The target is a DUF6538 domain-containing protein from Mesorhizobium amorphae.

Target sequence: MKYVHFQRGRYVVRVTVPLELRGIIGKRELVAPLDADKRSAQRAALCIINGFLATIDDAHAKFAATRPTITSAAKAHYQQRSDLCRMV

Starting minibinder: NKKKSLSADDLEEMLDLISILQQLQRQTTRSYIRAAIAAGGSPEARAEVRESIARARKHFKELKEDIIEDFLQ

Co-folded model of the target and the binder:
Amino acid sequence: MKYVHFQRGRYVVRVTVPLELRGIIGKRELVAPLDADKRSAQRAALCIINGFLATIDDAHAKFAATRPTITSAAKAHYQQRSDLCRMV
Amino acid sequence: NKKKSLSADDLEEMLDLISILQQLQRQTTRSYIRAAIAAGGSPEARAEVRESIARARKHFKELKEDIIEDFLQ
């Protein structure tokens, strides 16, 4: 499955953060551990991957200041308001 | 097992994963559209939402194919 890797006896989700968004997200990649059991890992991975991709799209919005966030991953930084790119 | 036999349990798990993925896709698309409406629906916001939906659709298609391939190897 894309973004899912097997490392050290367990599965992990790993999504690389685009270079221009690393300042906003504060990380080079989004990583979350999964279970060693493949079926359990696959079920959990679908939700985690969707959440990580939503986090990246939310950071795109903050970088471009063109749409509200669709996730709360960066919520604490900007409060998900229409004044996201307003004066600080 | 690796004998290419698809048990009833394997088929149910595959269908469950596909069902979860389709629900995530619907929710994601809905969220992008609502975000565009909240942003006032400018041409730039609409274009970005279209791109976000297209990226999400590609990701969901790839994940669906990976799920099916994992079970049908």
């Amino acid at each position: 499955m894309k973004y899912v890797h097997f490392q050290r006896g367990r599965y992990v989700v790993r999504v690389t953060v685009p270079l221009e968004l690393r300042g906003i997200i504060g990380k080079r990649e989004l990583v979350a551990p999964l279970d060693a059991d493949k079926r359990s890992a696959q079920r959990a991975a679908l939700c985690i991957i969707n959440g990580f991709l939503a986090t990246i799209d939310d950071a795109h919005a903050k970088f471009a200041a063109t749409r509200p966030t669709i996730t709360s991953a960066a919520k604490a930084h900007y409060q998900q308001r229409s004044d996201l790119c307003r004066m600080v | 097992n690796k004998k290419k036999s698809l048990s009833a349990d394997d088929l149910e798990e595959m269908l469950d994963l596909i069902s979860i993925l389709q629900q995530l896709q619907r929710q994601t698309t809905r969220s992008y559209i609502r975000a565009a409406i909240a942003a006032g629906g400018s041409p730039e916001a609409r274009a970005e939402v279209r791109e976000s939906i297209a990226r999400a659709r590609k990701h969901f298609k790839e994940l669906k194919e990976d799920i099916i391939e994992d079970f049908l190897q």

All structures and binding changes described here are computational predictions, not experimental observations.

The variant T28R + E48V had stronger predicted binding than the starting design. In the binder's first helix, Thr28 had hydrogen-bonded to target Asn50. The longer arginine kept that bond, lay against target Leu53 and Ala54, and paired with Asp57. In the second helix, Val48 exchanged the glutamate's salt bridge to target Arg67 for nonpolar contact with Ala61, and the binder shifted. Either mutation could have helped, and both entered the template, the design on which further variants were built.

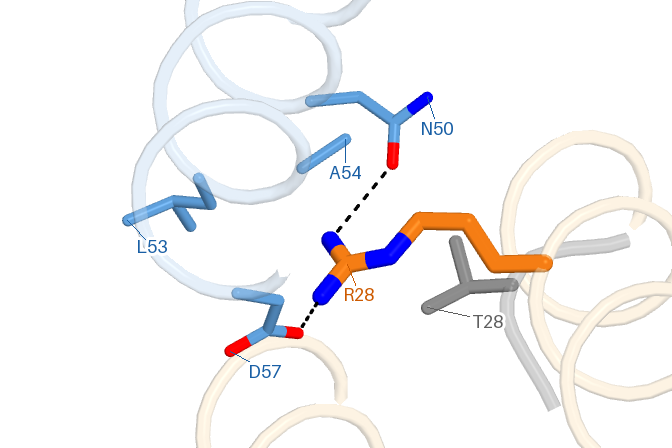
T28R beside target Asn50, Leu53, Ala54 and Asp57, with the old side chain in gray, the new one in orange and target residues in blue. Each close-up shows one of several predicted models, with close polar atoms joined by dashes; a bond that most other predictions lack is treated as absent in the text.

With R28K + F60Y, predicted binding was weaker. Lysine retained the positive charge but only grazed target Asn50, Ala54 and Asp57, perhaps because it lacks arginine's reach and broad hydrogen-bonding group. Binder Tyr60 gained a hydrogen bond to Asn50, which the phenylalanine had scarcely reached, but the pair was not kept.

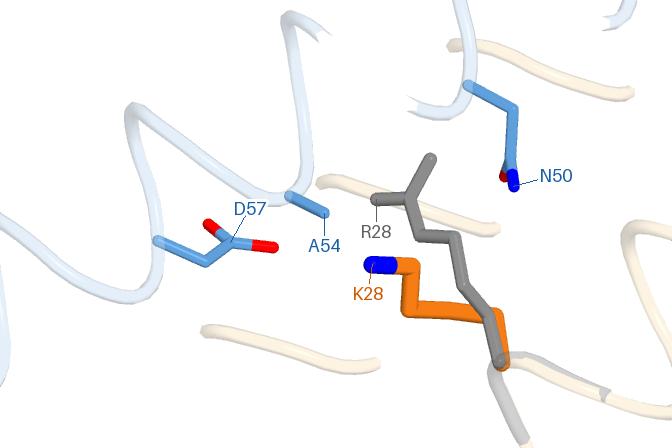
R28K with target Asn50, Ala54 and Asp57.

L17Y + R28S made predicted binding far weaker. In the template, Leu17 rested against target Gln42, Arg43 and Leu46. A bulky ring may have fitted poorly there, and serine is too short to span Arg28's partners. The variant could not be placed reliably on the target, however, so these explanations remained conjecture.

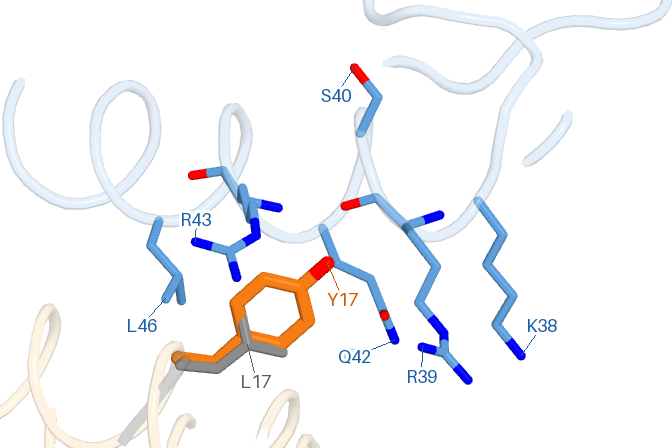
L17Y laid onto the earlier design's pose, near target Arg39, Gln42, Arg43 and Leu46.

Predicted binding was essentially unchanged by D10G + D66N. Glycine removed a first-helix salt bridge to target Arg39. In the second helix, Asn66 preserved the aspartate's contact with target Met1 and its hydrogen bond to the Lys2 backbone, an interaction that requires no charge. Neither acid seemed essential, although a shifted pose added contacts elsewhere that may have compensated. The template was retained.

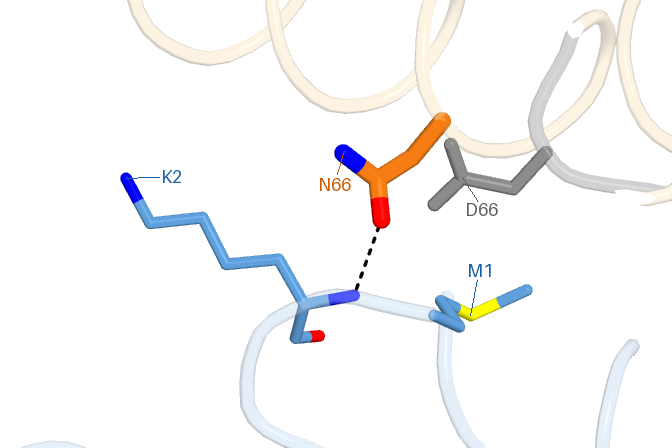
D66N beside target Met1 and Lys2.

Q25Y + S52N gave far stronger predicted binding and became the template. Position 25, in the first helix, had no lasting contact with the target before or after. In the second helix, Asn52 settled against target Asp57, which the shorter serine had only brushed. Binder Leu21 also engaged target Leu46, and binder His59 hydrogen-bonded to target Tyr3. A closer overall fit was a plausible cause, but the two mutations' contributions could not be separated.

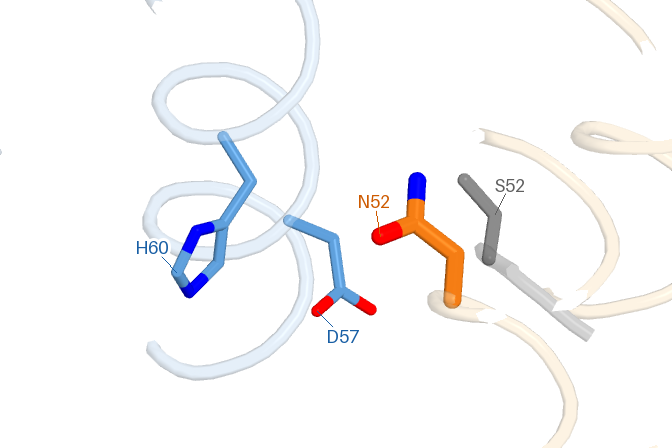
S52N with target Asp57 and His60.

For I67V + F71Y, near the end of the second helix, predicted binding was much weaker. Ile67 had rested on target Leu46, whereas the smaller valine lost that contact and only skimmed Met1. Tyr71 replaced the phenylalanine's contact with target Arg39 with a hydrogen bond to Gln42. The binder moved, separating its Leu24 from target Cys47 and its Leu63 from target Met1. Looser hydrophobic packing probably outweighed the new bond.

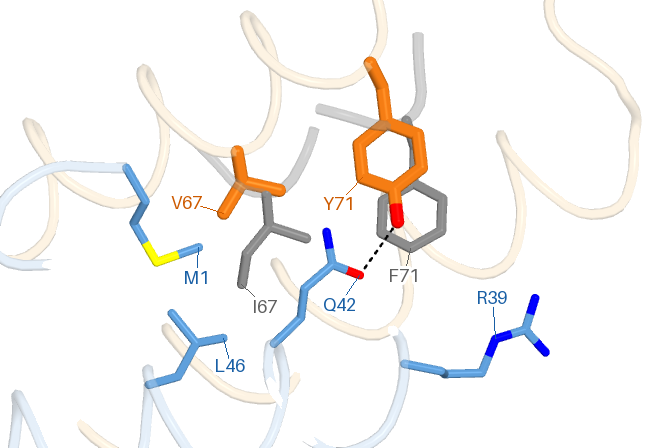
I67V + F71Y among target Met1, Arg39, Gln42 and Leu46.

The pair D10E + E62D weakened predicted binding, although both charges were conserved. The longer Glu10 lost the salt bridge to target Arg39, while the shorter Asp62, in the second helix, still paired with target Lys2. Since glycine had been tolerated at position 10, poorer geometry at position 62 was a possibility, but the contacts did not settle the matter.

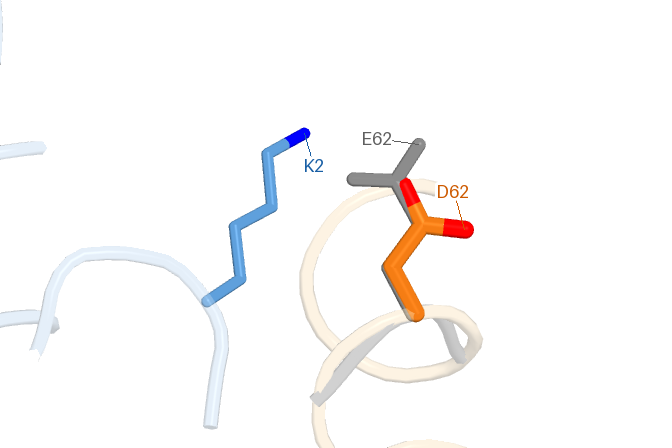
E62D beside target Lys2.

L17D + R28E left predicted binding about the same, and the template stood. Asp17 formed salt bridges with target Arg39 and Arg43 while still touching Leu46, as binder Asp10 and Asp16 lost their own bridges to those arginines. Glu28 kept the hydrogen bond to target Asn50 and reached His77, but brought a like charge near Asp57. Gains and losses may have cancelled in the shifted pose, suggesting that neither Leu17 nor Arg28 was irreplaceable.

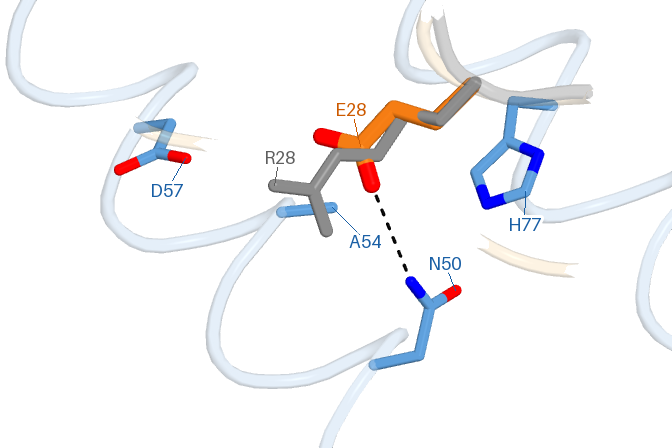
R28E with target Asn50, Ala54, Asp57 and His77.

Stronger predicted binding came with Y32I + H59S. In the first helix, Ile32 still touched target Asp57 but lacked the tyrosine's hydrogen bond. In the second, Ser59 gave up the histidine's bond to target Tyr3 and most of its contact with Leu53. As the binder moved, its Asn52 gained a hydrogen bond to the Asp57 backbone, while its Arg28 lost Asn50 and Ala54 and its Arg55 lost a salt bridge to Asp57. Smaller side chains may have allowed better seating, though the contacts alone hardly explained the gain. Both mutations were carried forward.

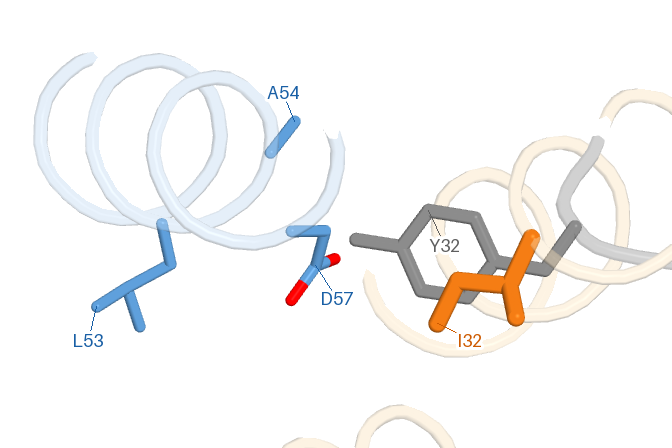
Y32I near target Leu53, Ala54 and Asp57.

I20F + D70A was predicted to bind more weakly. The first-helix phenylalanine spread beyond Ile20's partner, target Leu46, to Arg43 and Cys47, while Ala70 in the second helix could not hydrogen-bond to target Gln42 as the aspartate had. In the altered pose, binder Asp16, Leu24 and Ile67 lost contact with target Arg43, Cys47 and Leu46, respectively. The ring may have displaced its neighbors, or the missing bond may have loosened the second helix.

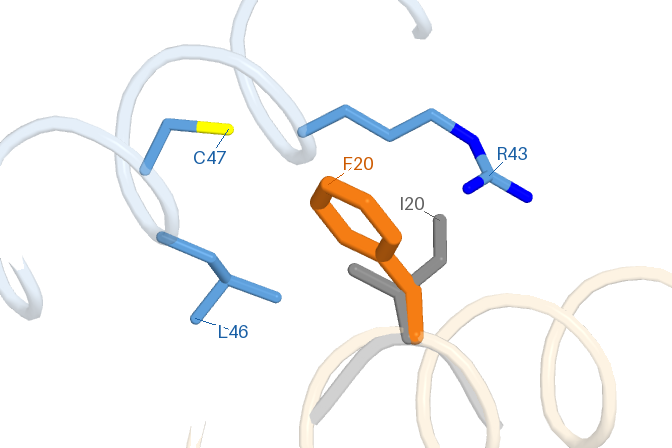
I20F against target Arg43, Leu46 and Cys47.

S31R + A39L made little difference to predicted binding and was not adopted. Neither first-helix position had steadily touched the target. Arg31 now reached target Ala54 and paired with Asp58, while Leu39 met target Ala61 and Ala65. Such additions at the margin may have repaid little more than the cost of ordering longer side chains.

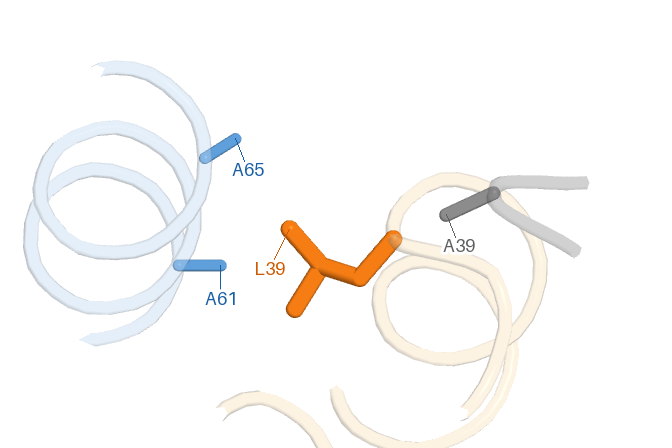
A39L with target Ala61 and Ala65.

Predicted binding also stayed level with S31R + K61R. Arg31 again bridged to target Asp58, and binder position 61, in the second helix, stayed clear of the target with either side chain. This suggested that the added salt bridge was worth little, as is common where water competes for the charges.

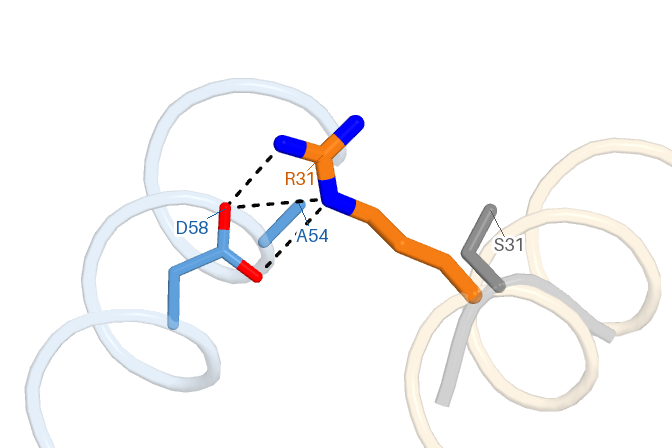
S31R near target Ala54 and Asp58.

With E62Q + D66Y, predicted binding became far weaker. Gln62 reduced the salt bridge with target Lys2 to a neutral hydrogen bond. Tyr66 still touched target Met1 but bonded to its backbone instead of that of Lys2, and the repositioned binder lost contact between its Ile32 and target Asp57. Because neutral Asn66 had been tolerated, the likelier causes were the ring's bulk, the lost charge at position 62, or removing both acids together.

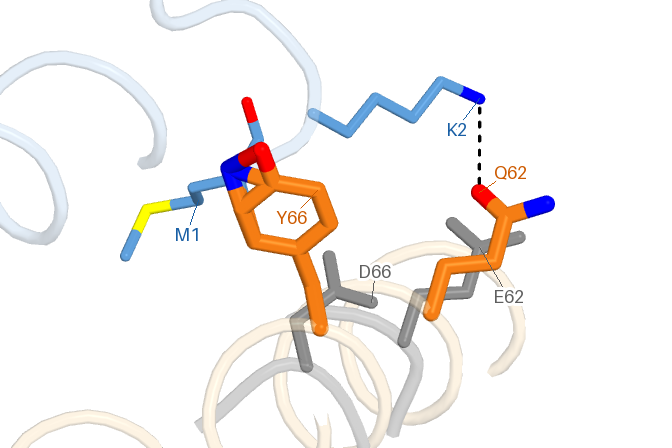
E62Q + D66Y beside target Met1 and Lys2.

D10E + A39L produced no appreciable change in predicted binding, and the template was kept. Glu10 again failed to hold target Arg39, Leu39 touched target Ala61, and binder Ile20 slipped off target Leu46. The result supported the view that Asp10's salt bridge was dispensable, and pointed tentatively to E62D as the source of the earlier loss.

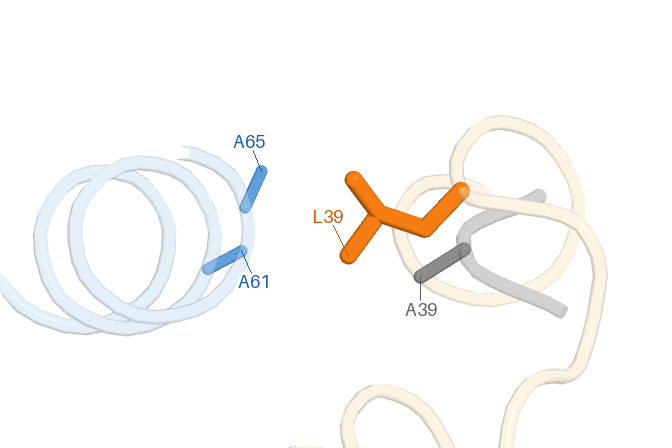
A39L near target Ala61 and Ala65.

The variant A36M + D70E roughly matched the template in predicted binding and did not replace it. Met36, like the first-helix alanine before it, found no steady partner. The longer Glu70 kept the hydrogen bond to target Gln42 and added a salt bridge to Lys38, so either acid appeared to suit this site.

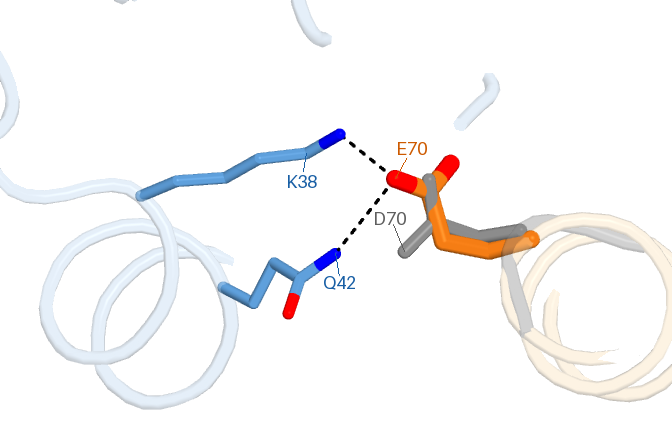
D70E with target Lys38 and Gln42.

Under E44L + V48A, predicted binding was weaker. Position 44, early in the second helix, had no sustained target contact with either residue. Val48 had covered target Ala61, whereas the alanine only grazed Ala64 in a shifted pose. Losing this small hydrophobic contact was the simplest explanation, though an indirect effect of Leu44 could not be excluded.

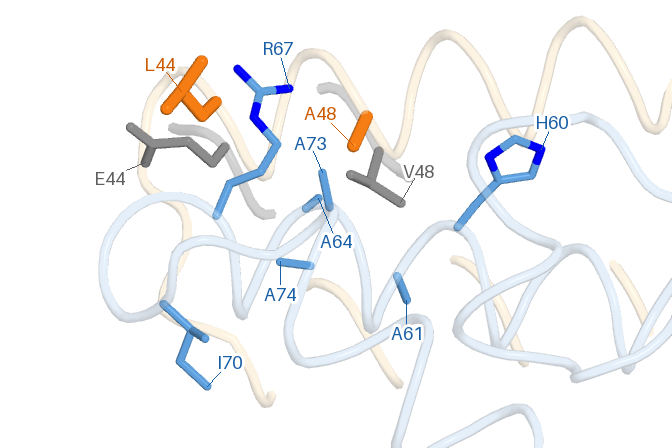
E44L + V48A with nearby target residues, including His60, Ala61, Ala64 and Arg67.

The best design overall carried Q25Y + T28R + Y32I + E48V + S52N + H59S. Its predicted binding was far stronger than that of the starting design, and its interface was modelled with confidence.

Best design: NKKKSLSADDLEEMLDLISILQQLYRQRTRSIIRAAIAAGGSPEARAVVRENIARARKSFKELKEDIIEDFLQ

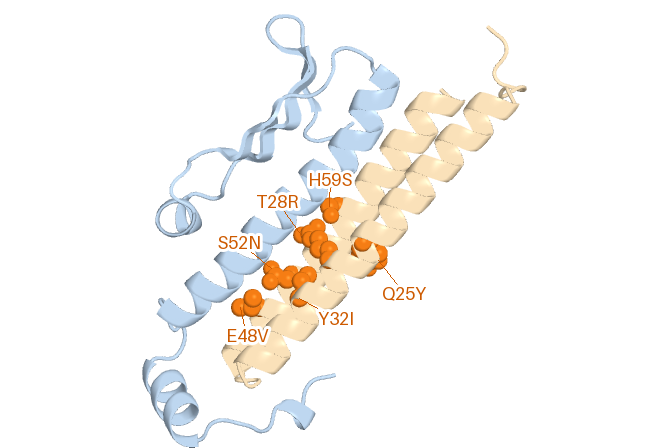
The whole final complex, with the target in pale blue, the binder in pale orange and side chains that differ from the start as orange spheres.

The predictions favored two helices enclosing a hydrophobic center on the target. Binder Leu17, Ile20, Leu21, Leu24 and Ile67 surrounded target Leu46, while binder Leu63 covered target Met1 and Ile49. Medium-sized aliphatic residues suited this region, although Asp17 was tolerated in one pairing. Further along, the favored arrangement set binder Arg28, Ile32 and Asn52 around target Asp57, with Val48 on target Ala61, Arg55 on target His60 and a small residue at position 59. Tyr25 accompanied the largest gain without a clear role.

Around this center, the preferred design placed Glu13 and Asp16 against target Arg43, Glu62 against target Lys2, a compact hydrogen-bonding residue at 66 for the Lys2 backbone, and an acid at 70 for target Gln42. Since every mutation came with a partner, individual preferences remained inferences. On that basis, the predictions argued against aromatic rings at 17, 20 or 66, smaller side chains at 48 or 67, lysine or serine at 28, and shortening or neutralizing Glu62. Extra contacts from positions 31 and 39 brought no predicted benefit.